The target was a deazaflavin-dependent nitroreductase family protein from Cryptosporangium.

Target sequence: MASFNDTVIENFRANDGVLGGHWEGKETLLLHTPGRKSGKNFVNPLVAAPFEGSYIVCGSGGGVPEDPQWVANLEAVDGPVTVELGSRTVQADVRVVRPGRDDDWEKLYGVWREYWPDAADYETKTDRKFPVAVVTVR

Starting minibinder sequence: SEEEKIEEIIEELIEHLEKSPDELAYGLINKLKDGSREEKIKIMFDAAEYIPDFMEEVKDLFS

In silico complex, binder last:
């Protein structure tokens, strides 16, 4: 039986990158990352806040206590990654932005948080501050 | 009762989402556990859109 994640990916691809329901009216993308250990390709559908010609995605995991694995996998990549946007598959440059490490974290997370207000609920589930990534299509 | 059926579908849905959780799944789980009745019902329908077996259960509830 297909997982929820697999079904979301199938629906994304079948509908030119548009997810309905809870995500109606919001930009989403499929982020491809190689597993650090396995080399296996992982695909994560993420809410993607448009910002200054780029997109901001967030490692909130819906408020889980640890960063999703894709954050560390993404940060370990040298070079661009594959991203699915709309009906397109593109190469994108990525920059992971971490709280407490990067001076622009508050600004960039603030953009994502305003775009996706469910983040307020995620913040109530954990003391973790969520890393973000700036995704820029080549 | 209708309320008992709604709660059973929500519990089954949470169990399904928890088997292979991802970022979008956890967002739905939070709403299904902590939301108002109206929010839980909305999320039940939204999530069932992505889980065909539950879509049939949801349709049967309102038939």
């Amino acid at each position: 039986m297909a997982s929820f994640n697999d079904t979301v990916i199938e629906n994304f691809r079948a509908n030119d990158g548009v997810l309905g329901g809870h995500w109606e009216g919001k930009e989403t993308l499929l982020l491809h990352t190689p597993g650090r250990k396995s080399g296996k390709n992982f695909v994560n559908p993420l809410v993607a806040a448009p910002f200054e010609g780029s997109y901001i995605v967030c490692g909130s995991g819906g408020g889980v206590p640890e960063d999703p694995q894709w954050v560390a996998n993404l940060e370990a990549v040298d070079g661009p990654v594959t991203v699915e946007l709309g009906s397109r598959t593109v190469q994108a440059d990525v920059r992971v932005v971490r709280p407490g490490r990067d001076d622009d974290w508050e600004k960039l997370y603030g953009v994502w948080r305003e775009y996706w207000p469910d983040a307020a609920d995620y913040e109530t589930k954990t003391d973790r501050k969520f890393p973000v990534a700036v995704v820029t299509v080549r | 009762s209708e309320e008992e059926k709604i709660e059973e579908i929500i519990e089954e849905l949470i169990e399904h989402l928890e088997k292979s959780p991802d970022e979008l799944a956890y967002g739905l789980i939070n709403k299904l556990k902590d939301g108002s009745r109206e929010e839980k019902i909305k999320i039940m329908f939204d999530a069932a859109e992505y889980i065909p077996d539950f879509m049939e259960e949801v349709k049967d509830l309102f038939s």

All structures and outcomes described here were computed, and none was measured in a laboratory.

## Mutant 1: positions 24 and 49

Changing the binder's L to M at position 24 and E to L at position 49 left predicted binding essentially unchanged. In helix 2, L24 had rested against the target's W23 and P45. M24 kept both, reached F4 and N5, and hydrogen-bonded to N5 through its backbone. Position 49, in helix 3, only grazed the target's G20 and G21 either way. The loss of contact between binder E23 and target W70 may have offset any gain. The starting sequence remained the best design so far.

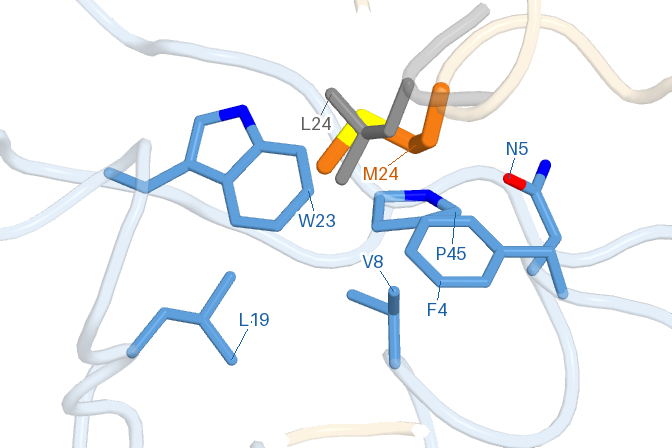
L to M at position 24 near the target's F4, N5, W23 and P45, with the old side chain gray, the new one orange and target residues blue. These views use one predicted model apiece and draw its polar contacts as dashes; the text counts only contacts that most of the models share.

## Mutant 2: positions 49 and 50

The combination of E to S at position 49 and Y to N at position 50 was strongly disfavored by the calculation. The binder's Y50 had lain against the target's F4, T7, V8, N11, L19 and W23 and hydrogen-bonded to the backbone of G20. Small, polar asparagine probably could not cover this largely nonpolar patch, although the mutant could not be placed reliably enough to tell.

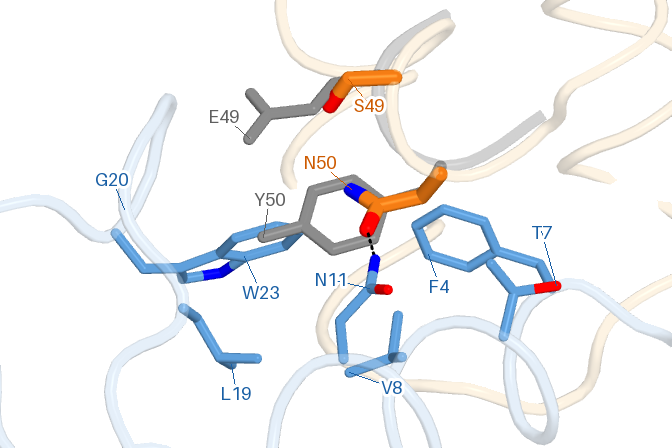
Y to N at position 50 and E to S at position 49, with target F4, V8, G20 and W23.

## Mutant 3: positions 24 and 51

With L to K at position 24 and I to F at position 51, affinity was expected to fall sharply. No dependable binding geometry emerged. Lysine would bring a charge to the nonpolar site formed by target W23 and P45, while phenylalanine might crowd target F4, the partner of the binder's loop residue I51. Either could have been responsible.

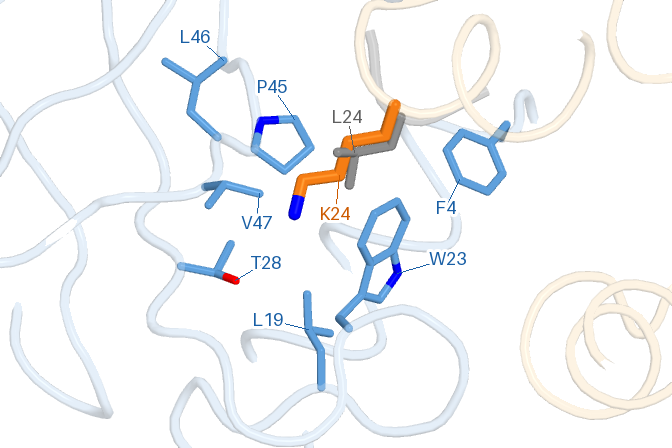
L to K at position 24, with target F4, W23 and P45.

## Mutant 4: positions 28 and 53

Substituting L to Y at position 28 and D to E at position 53 was predicted to impair binding severely. The binder's L28, in helix 2, had nestled among the target's F4, H22 and W23, whereas D53 in helix 4 touched only M1. The mutant's placement was uncertain, but tyrosine may have been too large for a space bordered by aromatic rings.

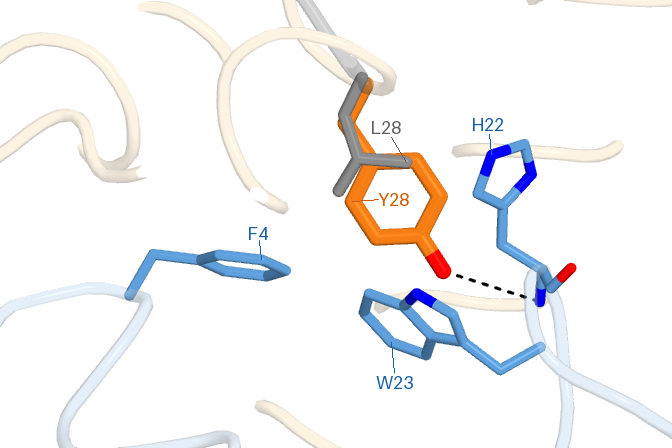
L to Y at position 28, with target F4, H22 and W23.

## Mutant 5: positions 25 and 49

Mutating A to M at position 25 and E to Y at position 49 was predicted to destabilize the complex greatly. The binder's A25, in helix 2, had sat directly against target F4. Alanine lets a helix approach closely, and methionine could have forced it away. With no trustworthy model of the complex, a contribution from the bulky Y49 could not be excluded.

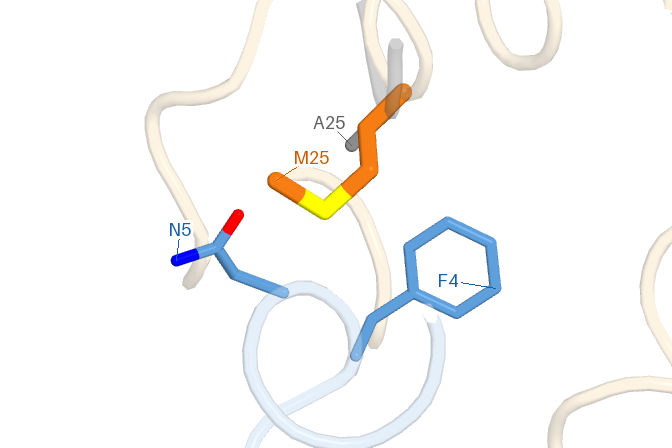
A to M at position 25, with target F4 and N5.

## Mutant 6: positions 22 and 28

The calculation disfavored D to H at position 22 together with L to I at position 28, and left the binder's position unresolved. D22, in the loop before helix 2, had contacted target N5. Isoleucine is as hydrophobic as leucine but branches nearer the backbone, so it may have fitted less well among target F4, H22 and W23. As with tyrosine, shape was a plausible problem, though unproven.

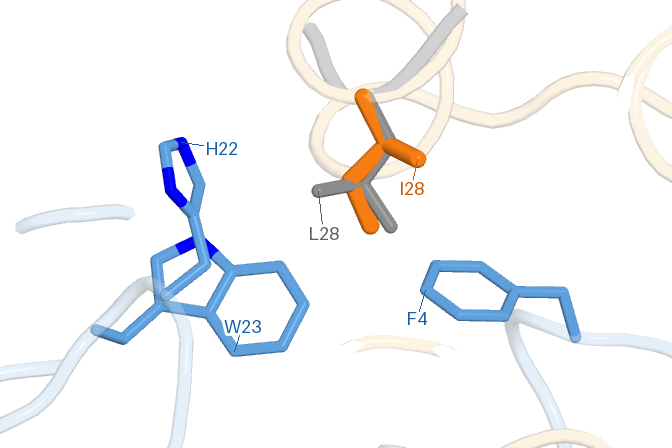
L to I at position 28, with target F4, H22 and W23.

## Mutant 7: positions 24 and 30

Pairing L to M at position 24 with N to P at position 30 was expected to reduce affinity. M24 retained target W23 and P45 and added L19 and L46. In helix 2, N30 had hydrogen-bonded to the target's G62 backbone and touched K125, but P30 met only D121. Binder K31 gained a salt bridge to D121, while D34 lost its bridge to K125 and Y50 lost target L19. Since M24 had been tolerated in mutant 1, the helix-disrupting proline was the likelier cause.

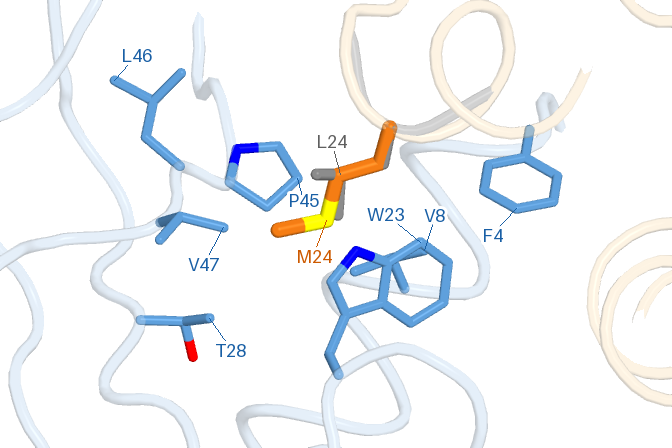
L to M at position 24, with target W23, P45 and L46.

## Mutant 8: positions 22 and 50

Predicted binding weakened with D to E at position 22 and Y to F at position 50. The longer E22 stayed against target N5 and added a hydrogen bond to N44. F50 kept target N11, L19 and W23, but lost F4, T7, V8 and the hydrogen bond to the G20 backbone. This suggested that the tyrosine hydroxyl helped seat the whole ring, although the mutation was not tested alone.

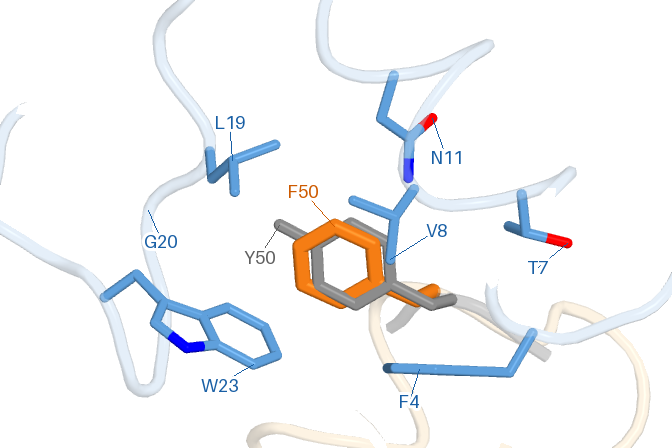
Y to F at position 50, with target F4, N11, L19, G20 and W23.

## Mutant 9: positions 34 and 46

A mutant carrying D to P at position 34 and D to N at position 46 was heavily disfavored by the calculation. The binder's D34 had formed a salt bridge with target K125, and D46 in helix 3 had touched G21 and H22, hydrogen-bonding to the H22 backbone. Proline removed the bridging charge and may have distorted helix 2, while neutral asparagine would be a weaker hydrogen-bond acceptor. No credible complex was available to separate these effects.

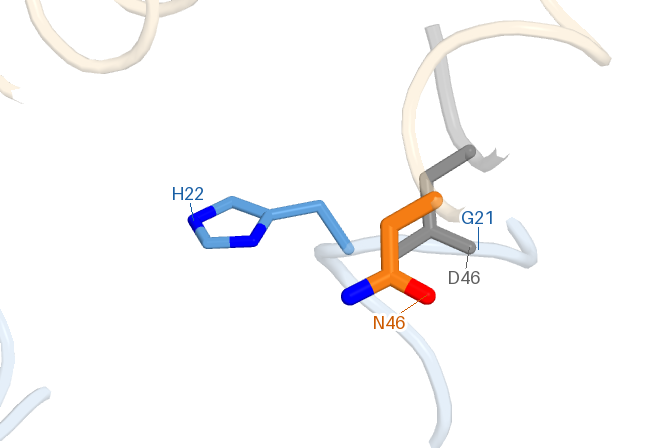
D to N at position 46, with target G21 and H22.

## Mutant 10: positions 30 and 42

Introducing N to D at position 30 and K to G at position 42 was expected to reduce affinity substantially, and the docking became uncertain. Aspartate, like proline, lacks the side-chain donor with which N30 probably bonded to the target's G62 backbone. The binder's K42 had only skimmed target G21 and H22, but glycine there could have loosened helix 3.

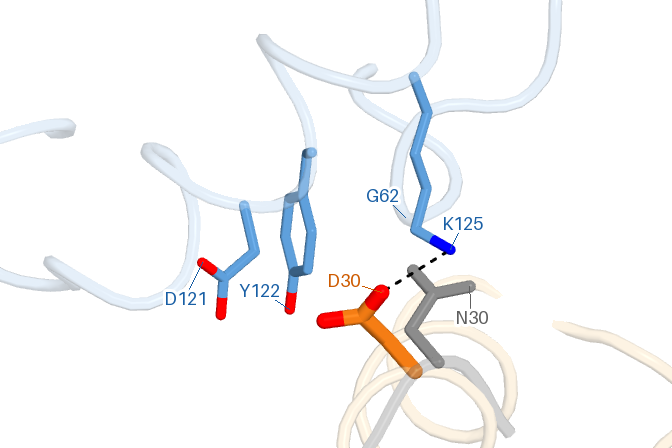
N to D at position 30, with target G62, D121 and K125.

## Mutant 11: positions 50 and 53

The mutations Y to N at position 50 and D to N at position 53 were predicted to destabilize the complex severely. Again no reliable arrangement was found. The binder's D53 had met only target M1, and N50 had now fared badly with different partner mutations. Both observations pointed toward loss of the ring beside target F4, L19 and W23.

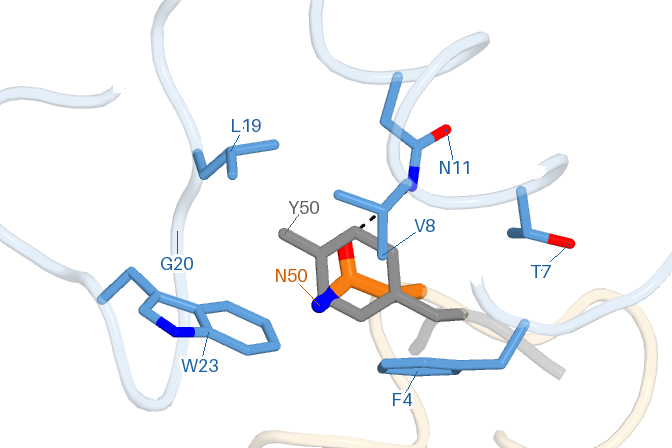
Y to N at position 50, with target F4, L19, G20 and W23.

## Mutant 12: positions 22 and 34

Exchanging D to L at position 22 and D to Q at position 34 was predicted to impair binding. Leucine offered no polar group to target N5, and glutamine could not reproduce the salt bridge to target K125. The binder's orientation was in doubt, so these remained chemical inferences.

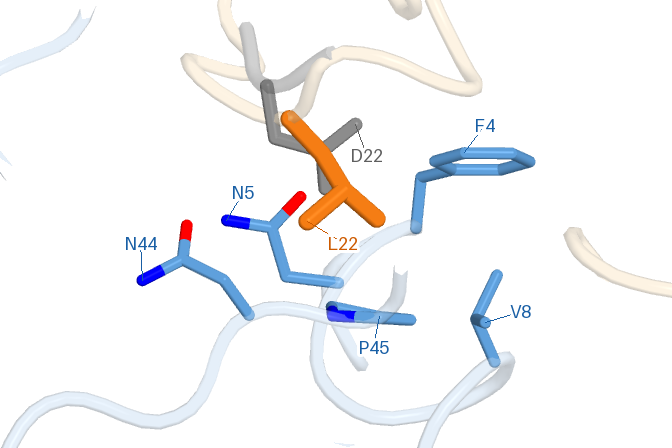
D to L at position 22, with target F4, N5 and N44.

## Mutant 13: positions 24 and 43

For L to H at position 24 with I to M at position 43, the calculation indicated a large loss of affinity and no well-defined complex. A rigid, polar histidine may have suited target W23 and P45 less well than leucine or methionine did. The other mutation could also have disturbed the contact between I43, in binder helix 3, and target H22.

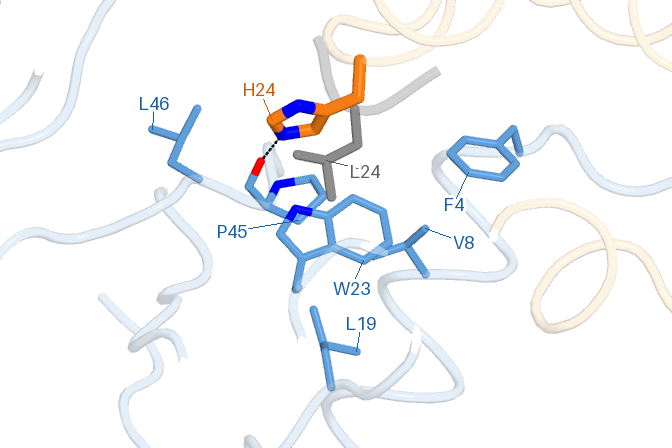
L to H at position 24, with target W23, P45 and L46.

## Mutant 14: positions 20 and 23

Together, S to A at position 20 and E to K at position 23 were strongly disfavored by the calculation. The binder's loop residue S20 had merely brushed target S3. E23, in helix 2, had contacted target L46, G61, P68 and W70 and hydrogen-bonded to W70. A lysine side chain cannot accept that bond, making the charge reversal a plausible cause, though the mutant could not be positioned with confidence.

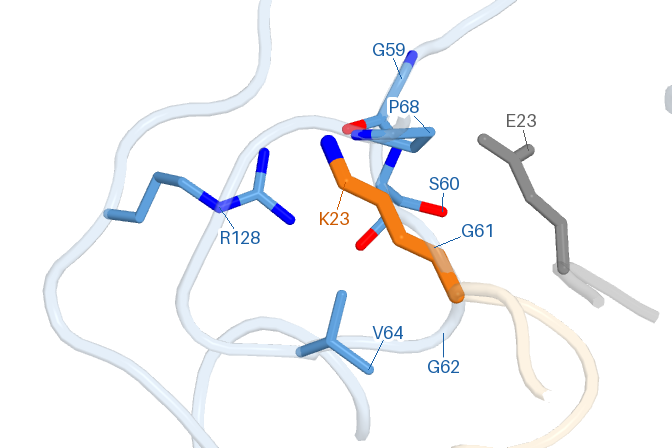
E to K at position 23, laid onto the earlier design's pose, with target S60, G61 and P68.

## Mutant 15: positions 27 and 51

Changing G to Q at position 27 and I to L at position 51 was predicted to improve binding greatly. G27, in helix 2, had hardly reached target G62 and Y122. Q27 hydrogen-bonded to target W23 and lay against W116 and Y122, apparently filling a vacant space, and glutamine also suits a helix better than glycine. L51 preserved the contact with target F4. Binder E23 gave up target P68 and W70 for a hydrogen bond to S60.

The new contacts pointed to Q27, but the mutations were not separated. Both were carried forward in the new best design so far.

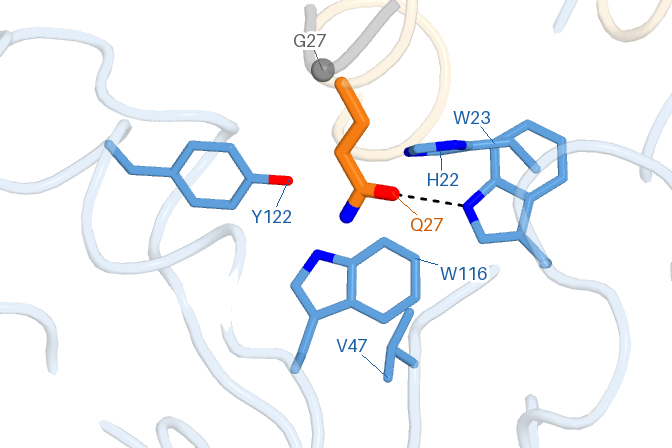
G to Q at position 27, with target W23, W116 and Y122.

## Mutant 16: positions 49 and 51

Against that design, E to R at position 49 and L to F at position 51 were expected to reduce affinity sharply. R49 made no lasting contact, while F51 touched target T7 as well as F4. However, binder Y50 lost F4, I43 lost target H22, and D46 lost its hydrogen bond to the H22 backbone. The larger ring may have displaced helix 3, which would also fit the result for mutant 3.

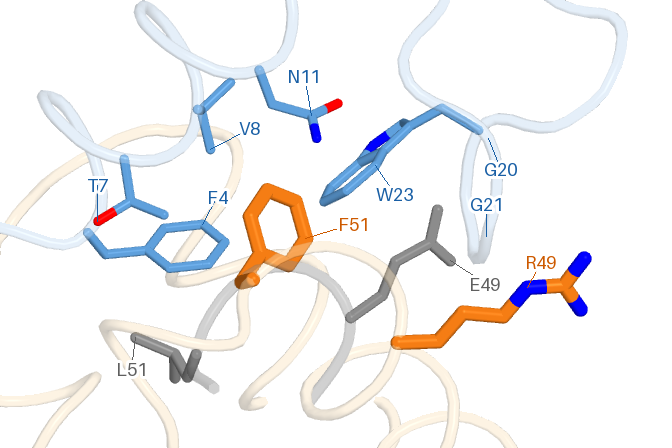
L to F at position 51 and E to R at position 49, with target F4, T7, G20 and G21.

## Mutant 17: positions 49 and 50

Applying E to D at position 49 and Y to P at position 50 was predicted to destabilize the complex greatly. D49 had no persistent partner, and P50 touched only target T7. Gone were the tyrosine's contacts with target F4, V8, N11, L19 and W23 and its hydrogen bonds to T7 and G20. Like asparagine, proline probably left this patch uncovered, and it may also have distorted helix 3.

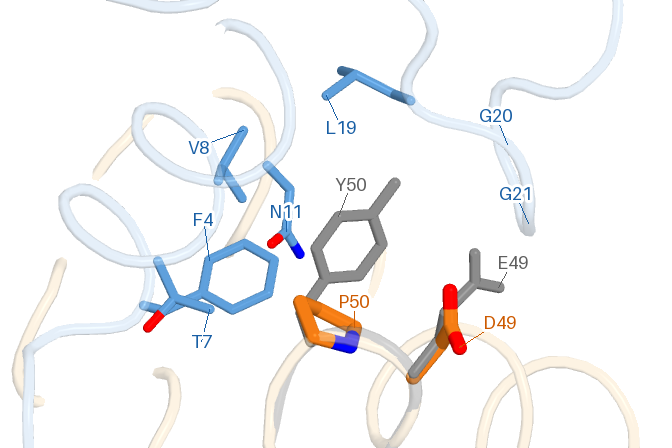
Y to P at position 50 and E to D at position 49, with target F4, T7, L19 and G20.

## Mutant 18: positions 22 and 24

The calculation strongly disfavored D to E at position 22 combined with L to Y at position 24, giving no convincing placement. Tyrosine may have been too bulky beside target W23 and P45. Yet E22, next to target N5, had also been part of the disfavored mutant 8, so both mutations remained suspect.

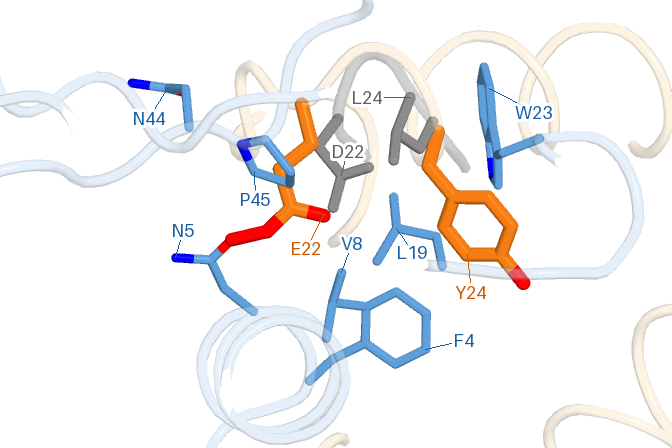
L to Y at position 24 and D to E at position 22, with target N5, W23, N44 and P45.

## Mutant 19: positions 6 and 23

The mutations I to M at position 6 and E to D at position 23 were expected to enhance affinity. Position 6, in helix 1, had no sustained target contact before or after. D23 kept target L46, G61 and the hydrogen bond to the G61 backbone, and traded the bond to S60 for one to W70. Nearby, binder D22 now hydrogen-bonded to target N5, and L24 reached F4. The shorter acid may have let helix 2 settle more snugly, though an indirect effect of M6 was possible. Both mutations were kept.

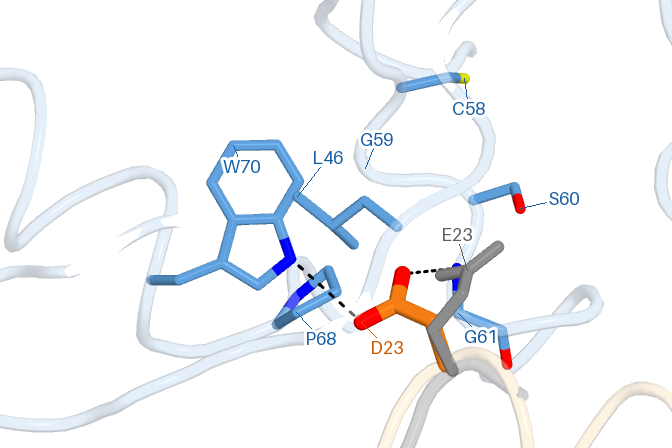
E to D at position 23, with target L46, S60, G61 and W70.

## The final design and the target's preferences

Mutant 19 was the best design overall, carrying M6, D23, Q27 and L51. Its interface was modelled with confidence, and it was predicted to bind far better than the starting design.

Final sequence: SEEEKMEEIIEELIEHLEKSPDDLAYQLINKLKDGSREEKIKIMFDAAEYLPDFMEEVKDLFS

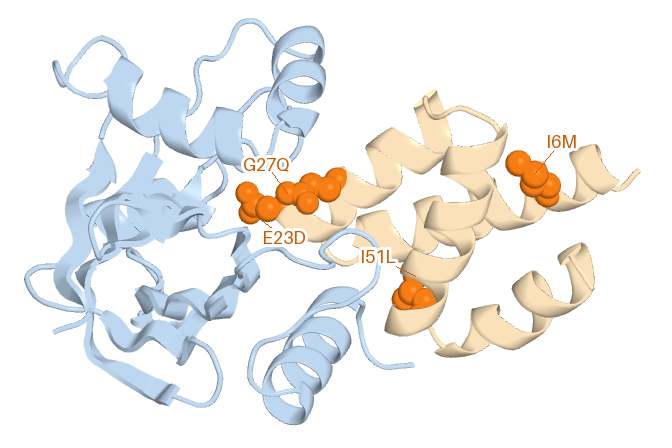
The final complex, with the target pale blue, the binder pale orange and side chains that differ from the start as orange spheres.

The predictions favored close, mostly nonpolar coverage of the target's F4, H22 and W23. On the binder, this meant leucine or methionine at position 24, alanine at 25, leucine at 28 and an aliphatic residue at 51, supported by L17 and I43. Position 50 favored tyrosine, whose ring covered the nonpolar patch while its hydroxyl could bond to the target's G20 backbone. At position 27, the favored design had glutamine, long enough to meet target W116 and Y122 and able to hydrogen-bond to W23.

Around this core, the predictions favored matched polar groups: binder D22 for target N5, a short acid at position 23 for G61 and W70, N30 for the G62 backbone and D46 for the H22 backbone. Binder K31 paired with target D118 and D121, and binder D34 with target K125.

The calculation disfavored mutants with added bulk at positions 25, 28 or 51, a charge or ring at 24, lysine at 23, any tested replacement of D22 or Y50, or proline in the contacting helices. Because every mutant carried two mutations, these preferences for individual positions remained inferences.